Q: What is the target?

A: It is a DUF2972 domain-containing protein from Campylobacterales, possibly just one domain of it. The site is largely helical, with hydrophobic side chains among acidic ones.

Q: The target sequence is MDYIQRNNKHENDVLEIFKGDRELCREFKAMLDKELIHIKAHRPDIIASWKYYQEFERICAEEHGIN

The starting binder, a nanobody, is QVQLQESGGGLVQAGGSLTLSCAVSGLTFSTAVMGWFRQAPGKEREFVAAIIEAFGFPYYTDSVKGRFTISRDNAKNTVFLQMNSLKPEDTAVYYCAALLPSRGAIVRDPDDWNYWGQGTQVTVSS

Co-folded model of the target and the binder:
């Protein structure tokens, strides 16, 4: 619902936790993959413009090998 | 000065419910991850649940998923843990805690959490 422009100081600090906490990354990616099925299918433009989510996905893949 | 004060613990029959509360002062909610840990006699403190505001999802340890709900009332600076379908193995002292986000913090690791309440006893009888 509030998927766009949720990139503030607290959220950036939380991304640093994801960089160091592989298990947290894995759990949140699993929940987000399920939650975002409909939006990814019907509004991929929303997903593509969601910088915070894109950075989270990059962290999961690049820091932890989670795709 | 940050203070966390738990309440709502007690004795309950298996299958019952309790709601724990944690009153928070001296801390802005936009600066912390709030969570709950528990410690049974003779065991180490273990992670139960956290509110991680990044995506709006609570994060739970597996043994409580579907039974416990963590929530927050920002107007009252209060964090809650609703515990349903309680089992004897849920018996423990429950601690409210706050984690200041930092590089390398591990959410499940109690040693990485910055502020702690005094604990409230939950006892689930069979």
């Amino acid at each position: 619902m509030d998927y766009i422009q949720r990139n503030n100081k607290h959220e950036n600090d939380v991304l640093e936790i994801f960089k160091g906490d592989r298990e947290l990354c894995r759990e949140f990616k699993a929940m987000l993959d399920k939650e975002l099925i409909h939006i990814k299918a019907h509004r991929p433009d929303i997903i593509a413009s969601w910088k915070y989510y894109q950075e989270f996905e990059r962290i999961c893949a690049e820091e932890h090998g989670i795709n | 000065q940050v203070q966390l004060q738990e309440s709502g613990g007690g004795l309950v029959q298996a299958g019952g419910s309790l709601t724990l509360s944690c009153a928070v002062s001296g801390l802005t909610f936009s600066t912390a991850v709030m969570g709950w840990f528990r410690q049974a006699p003779g065991k180490e403190r273990e992670f139960v649940a956290a509110i991680i505001e990044a995506f709006g999802f609570p994060y739970y340890t597996d043994s409580v998923k579907g039974r416990f709900t963590i929530s927050r009332d920002n107007a009252k600076n209060t964090v809650f843990l609703q515990m349903n379908s309680l089992k004897p193995e849920d018996t423990a002292v429950y601690y409210c805690a706050a984690l200041l986000p930092s590089r390398g913090a591990i959410v499940r690791d109690p040693d990485d959490w910055n502020y702690w309440g005094q604990g409230t006893q939950v006892t689930v009888s069979s």

How should I read the answers?

A: Every structure and change in binding comes from computation, not measurement. Numbering is sequential along each chain, with no antibody scheme. Substitutions are always in the binder, and each variant is made from and compared with the current lead, initially the starting design.

Q: Does Arg103Phe/Gly104Thr undermine what the starting design does well?

A: Yes, it is predicted to. In the starting design these CDR3 residues only graze target Glu16 and Gly20, and the variant has no reliable pose. Losing a positive charge near acidic residues or a flexible glycine could each be responsible.

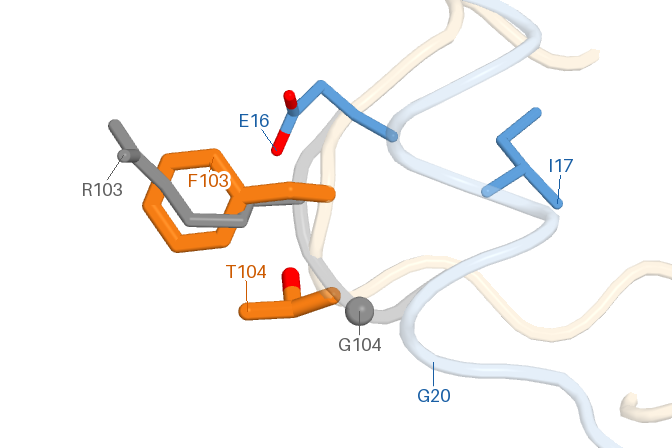
Arg103Phe/Gly104Thr is laid onto the earlier pose near target Glu16, Ile17 and Gly20, with old side chains gray, new ones orange and target residues blue. Here and below, any dashes link polar atoms that lie close in one sampled model; the text follows the consensus of the predictions, so the two can differ.

Q: Is Gly104Asp likely to make the binder stickier?

A: No, likely less sticky, and its placement becomes uncertain. Gly104 lies beside target Glu16 and Gly20, where a side chain may crowd the loop or restrict its bend.

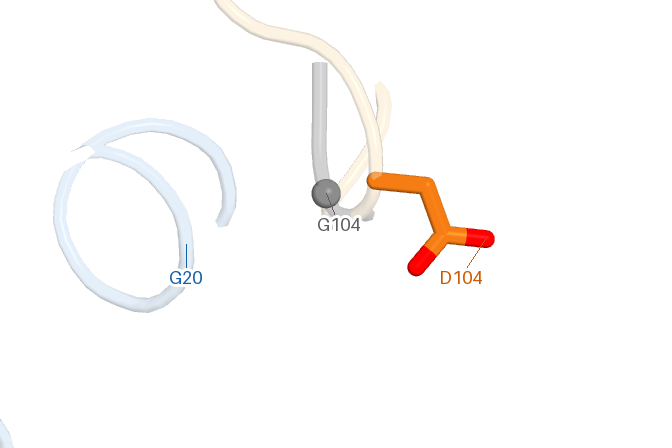
Gly104Asp is laid onto the earlier pose beside target Gly20.

Q: Would you expect Ile52Leu/Phe57Tyr/Tyr59Leu to loosen the hold?

A: No, the predicted hold is about the same, so the lead stays. In CDR2, Leu52 keeps target Phe28 and trades Leu24 for Val14. Tyr57 gives up target Phe28 and Leu32 but hydrogen-bonds to Glu35, while Leu59 covers Leu24, Glu27 and Phe28 as tyrosine does. Gains and losses may cancel.

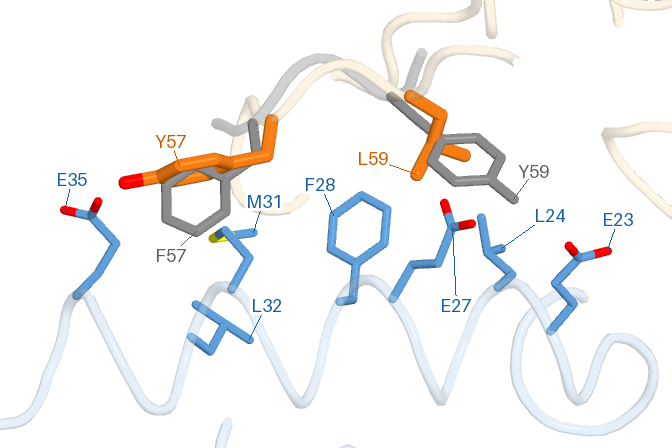
Phe57Tyr and Tyr59Leu are shown with target Leu24, Glu27, Phe28, Met31 and Glu35.

Q: Does Pro101Ser/Arg108Tyr undermine the current lead?

A: Yes, the predicted loss is large, with no dependable pose. Pro101 rests against target Asp13 and Ile17, while Arg108 skims Glu23. Serine may cost CDR3 both packing and stiffness, though the lost charge could also matter.

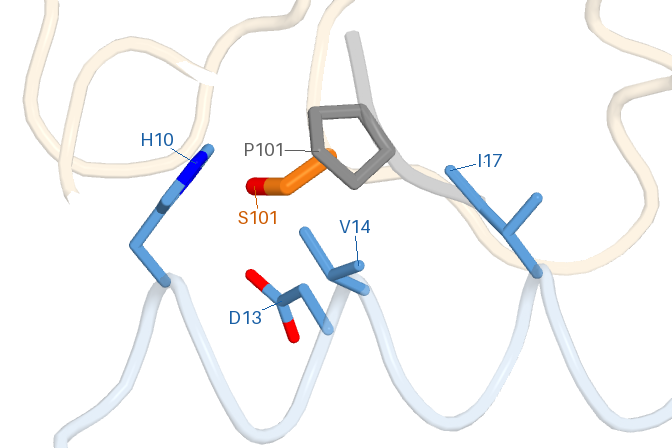
Pro101Ser is laid onto the earlier pose by target His10, Asp13, Val14 and Ile17.

Q: Is Tyr59Phe likely to make it stickier?

A: No, likely less sticky. Tyr59 lies across target Leu24, Glu27 and Phe28, and the variant cannot be placed with confidence. Only a hydroxyl goes, and the Leu59 variant manages without it, so the contacts leave this unexplained.

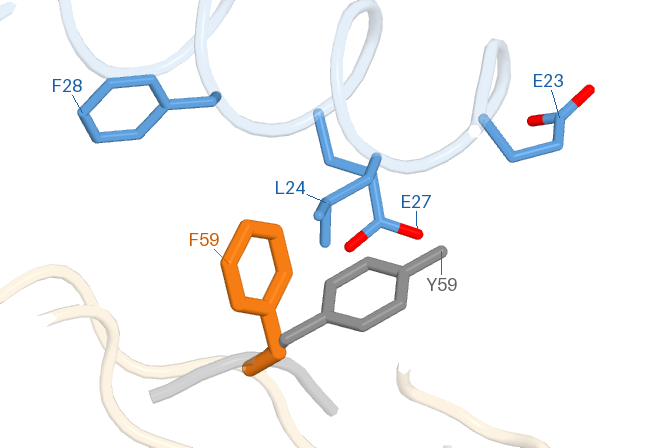
Tyr59Phe is shown with target Glu23, Leu24, Glu27 and Phe28.

Q: Would you expect Ser102Arg to loosen the hold?

A: No, it is predicted to tighten it, and this becomes the current lead. Serine in this CDR3 position brushes target Glu16 and Ile17, and arginine also reaches Asp13. The contacts remain light, so attraction to the acidic surface is a plausible cause.

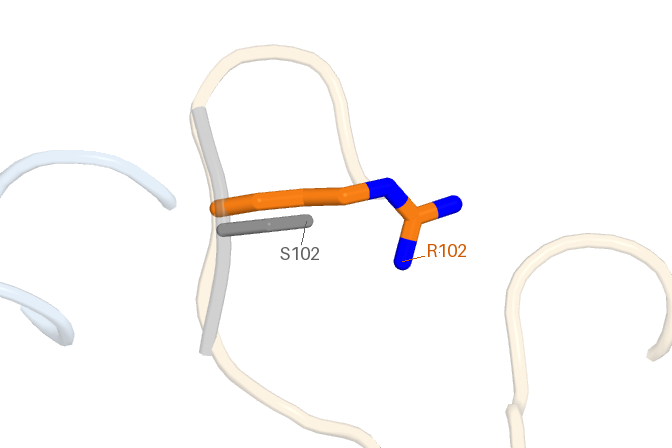
Ser102Arg is shown with no target residue near enough to draw.

Q: Does Ala105Gly undermine the new lead?

A: Yes, the prediction is weaker. Alanine lightly touches target Ile17 and Asp21, and glycine adds only a brush with Gly20. So small a change in contacts does not explain the drop.

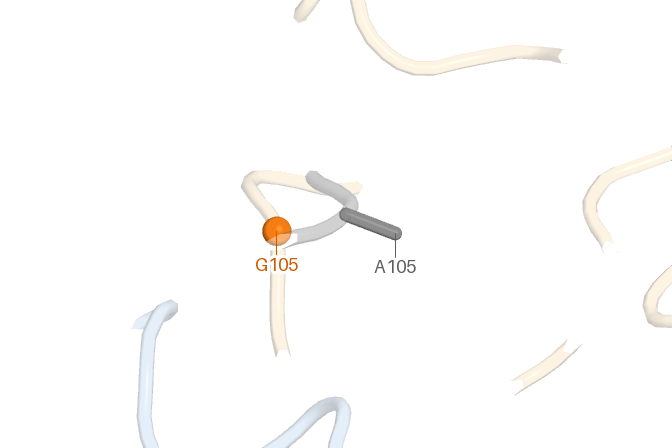
Ala105Gly is shown without target residues, none being close enough.

Q: Is Phe55His/Phe57Tyr/Ile106Tyr likely to make it stickier?

A: No, likely less sticky. Phe55 sits among target Phe28, Leu32, Trp50, Tyr52, Tyr53 and Phe56. His55 gains target Phe18 and a hydrogen bond to Tyr52 but loses Trp50 and Tyr53, and Tyr57 leaves Phe28. Tyr106 keeps isoleucine's contact with target Asp21 and bonds to the Gly20 backbone. Binder Arg108 gains a salt bridge to that aspartate, while binder Val107 loses its backbone bond to it. The new polar contacts may not repay the lost packing.

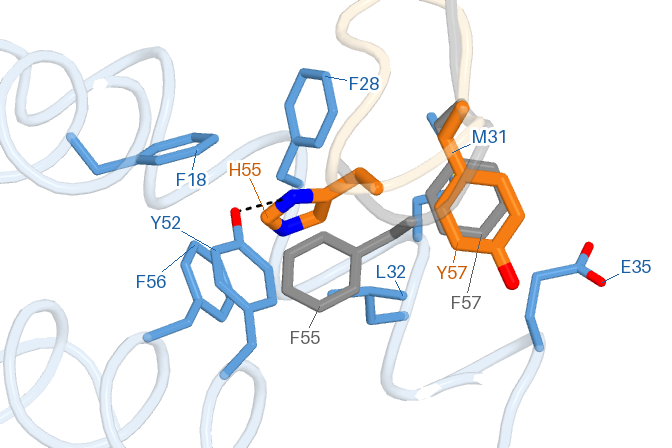
Phe55His and Phe57Tyr are shown with target Phe18, Phe28, Met31, Glu35 and Tyr52.

Q: Would you expect Tyr59Met/Arg102Tyr to loosen the hold?

A: Yes, it loosens sharply in the prediction, and no clear pose emerges. The variant removes both the ring lying on target Leu24, Glu27 and Phe28 and the charge near Asp13 and Glu16. Either could matter.

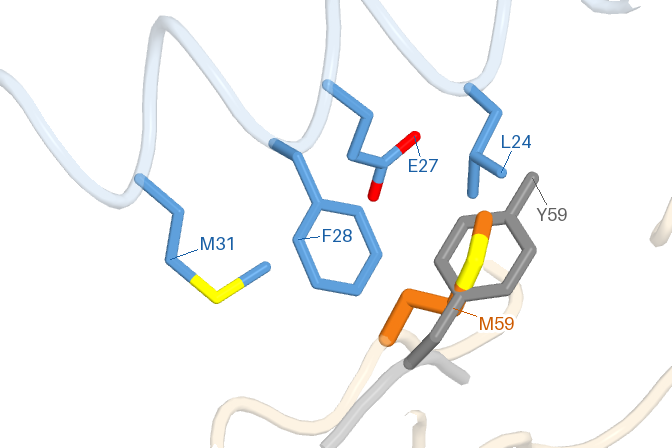
Tyr59Met is shown with target Leu24, Glu27, Phe28 and Met31.

Q: Does Ala54Ile undermine the current lead?

A: Yes, binding is predicted to weaken. Alanine fits against target Phe18 and Tyr52. Isoleucine keeps Tyr52 and reaches Glu11, Val14 and Leu15, but binder Phe57 comes off target Phe28. The bulk may displace CDR2.

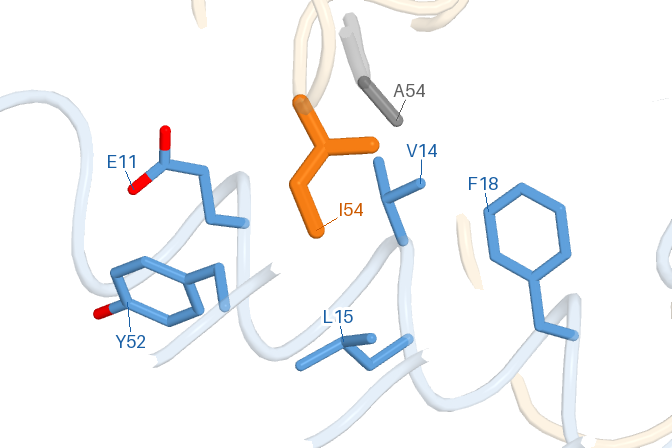
Ala54Ile is shown with target Glu11, Val14, Leu15, Phe18 and Tyr52.

Q: Is Ser30His/Phe55Leu/Pro58Leu likely to make it stickier?

A: No, likely less sticky. The pose shifts, and Leu55 meets target Val14, Phe18 and Phe28, leaving most of phenylalanine's partners. His30 in CDR1 loses serine's backbone bond to target His10, and Leu58 loses proline's light touch on Met31. No single substitution can be blamed.

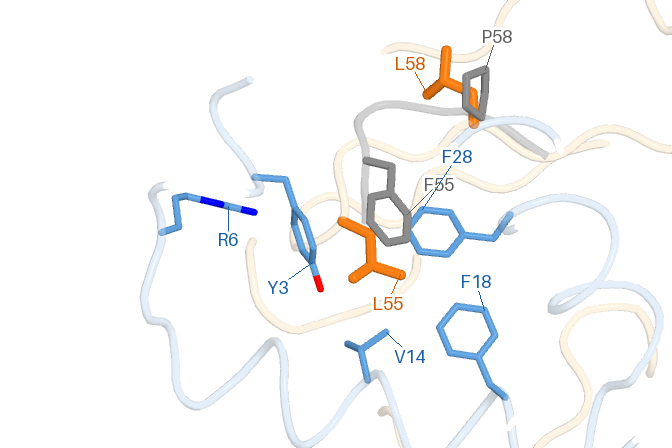
Phe55Leu and Pro58Leu are shown near target Val14, Phe18 and Phe28, with the old binder laid onto the new pose.

Q: Would you expect Phe55Thr to loosen the hold?

A: Yes, the modelled hold loosens. Of phenylalanine's partners, threonine keeps only target Phe28, and binder Ile52, Ala54 and Phe57 lose packing too. The ring's contacts apparently go without enough gained in return.

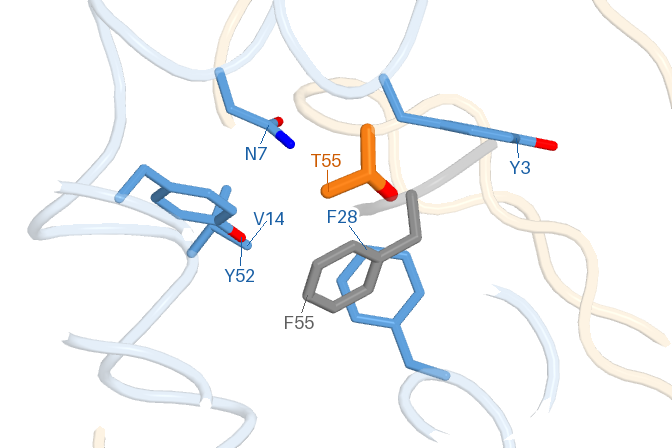
Phe55Thr is shown near target Val14, Phe28 and Tyr52, with the old binder laid onto the new pose.

Q: Does Ile52Phe undermine the current lead?

A: Yes, it is expected to. The ring keeps target Leu24 and Phe28 but loses Val14, and binder Val107 no longer bonds to target Asp21. This spot probably suits a smaller aliphatic side chain.

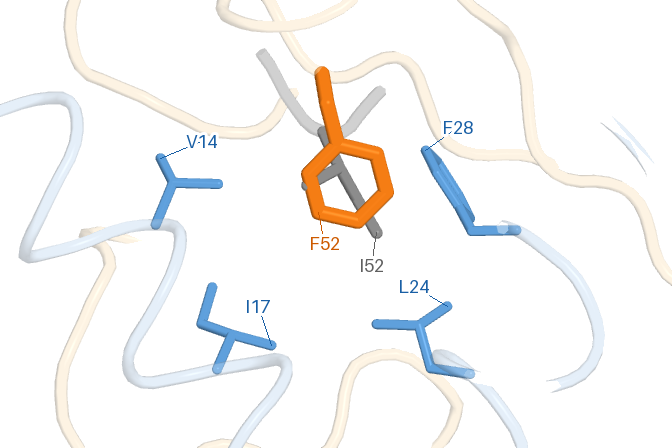
Ile52Phe is shown with target Val14, Ile17, Leu24 and Phe28.

Q: Is Pro101Tyr/Arg102Tyr likely to make it stickier?

A: No, likely far less sticky, with no trustworthy pose. Pro101 nestles against target Asp13, Val14 and Ile17, where tyrosine may not fit, and the neighboring positive charge disappears too.

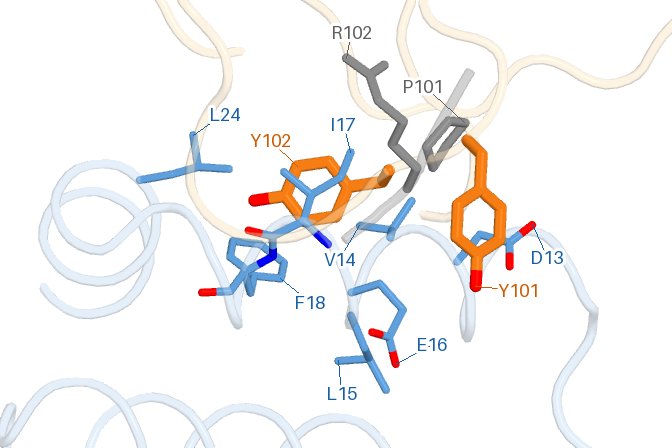
Pro101Tyr/Arg102Tyr is laid onto the earlier pose by target Asp13, Val14, Glu16 and Ile17.

Q: Would you expect Glu53Lys/Ala54Leu/Gly104Lys to loosen the hold?

A: Yes, the computed hold loosens. Glu53 grazes target His10 and Gly104 grazes Glu16 and Gly20, but neither lysine finds a steady partner. Leu54 trades target Phe18 for Val14. The result fits a preference for small residues at binder positions 54 and 104, without isolating either.

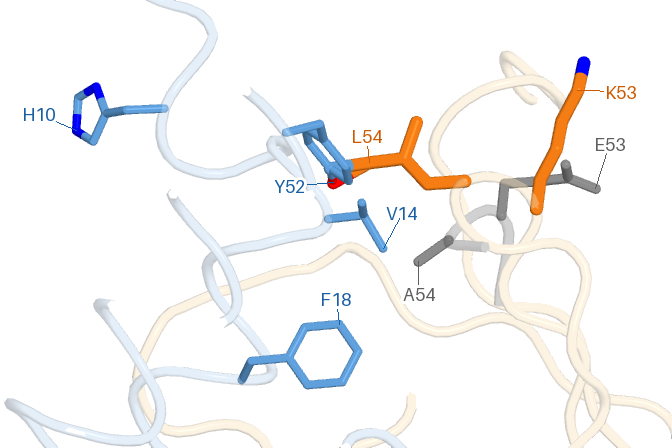
Ala54Leu and Glu53Lys are shown with target His10, Val14, Phe18 and Tyr52.

Q: Does Glu53Asp/Phe55Arg/Ala105Gly undermine the current lead?

A: No, it is predicted to build on it, and becomes the lead. The pose shifts. Asp53 contacts and hydrogen-bonds to target Tyr52, where glutamate only skimmed His10. Arg55 keeps just target Trp50 from phenylalanine's cluster, Gly105 stays peripheral, and binder Arg102 settles against target Asp13. Since Ala105Gly alone is unfavorable, the gain may come from CDR2's new seating, but the effects are not separated.

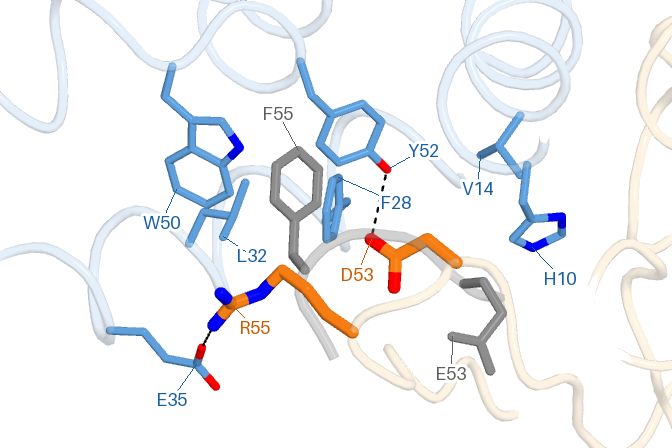
Phe55Arg and Glu53Asp are shown with target His10, Phe28, Glu35, Trp50 and Tyr52.

Q: Is Thr31Asn/Asp53Tyr likely to make it stickier?

A: Yes, likely stickier, and it is carried forward. Asn31 keeps threonine's backbone bond to target His10. The new tyrosine, like aspartate, hydrogen-bonds to target Tyr52, but also packs against Tyr3, Ile4, Glu11, Val14 and Phe28. Binder Phe57 gains target Phe18 and Leu24, while binder Arg55 leaves target Trp50. Burying the new ring is a plausible cause, though it is not tested alone.

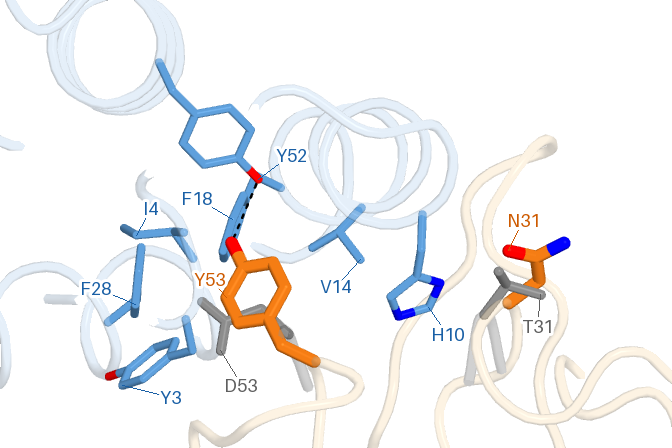
Asp53Tyr and Thr31Asn are shown with target Tyr3, Ile4, His10, Val14, Phe28 and Tyr52.

Q: Which design is best overall?

A: That last variant, which carries Thr31Asn/Glu53Tyr/Phe55Arg/Ser102Arg/Ala105Gly. It is predicted to bind far better than the start, with a confidently modelled interface.

Its sequence is QVQLQESGGGLVQAGGSLTLSCAVSGLTFSNAVMGWFRQAPGKEREFVAAIIYARGFPYYTDSVKGRFTISRDNAKNTVFLQMNSLKPEDTAVYYCAALLPRRGGIVRDPDDWNYWGQGTQVTVSS

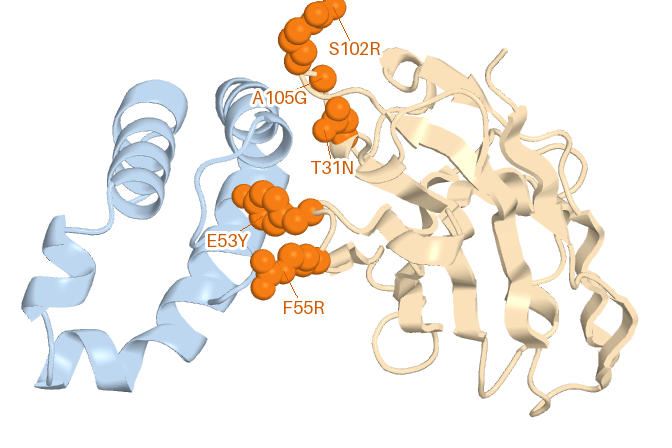
The final complex shows the target in pale blue, the binder in pale orange and side chains that differ from the start as orange spheres.

Q: What does this target want from a binder?

A: The predictions favor hydrophobic CDR2 side chains over the target's Val14, Phe18, Leu24 and Phe28: an aliphatic residue at binder position 52, aromatics at 53 and 57, and tyrosine at 59. Position 55 can give up its ring when CDR2 finds other contacts. In CDR3 they favor Pro101 against target Val14 and Ile17, and Arg102 beside Asp13. Backbone hydrogen bonds to target His10 and Asp21, and a salt bridge from binder Lys65 to target Glu27, complete the final interface.

They disfavor bulk at binder positions 52 and 54, replacing Gly104, and combinations that remove Pro101 or the CDR3 arginines.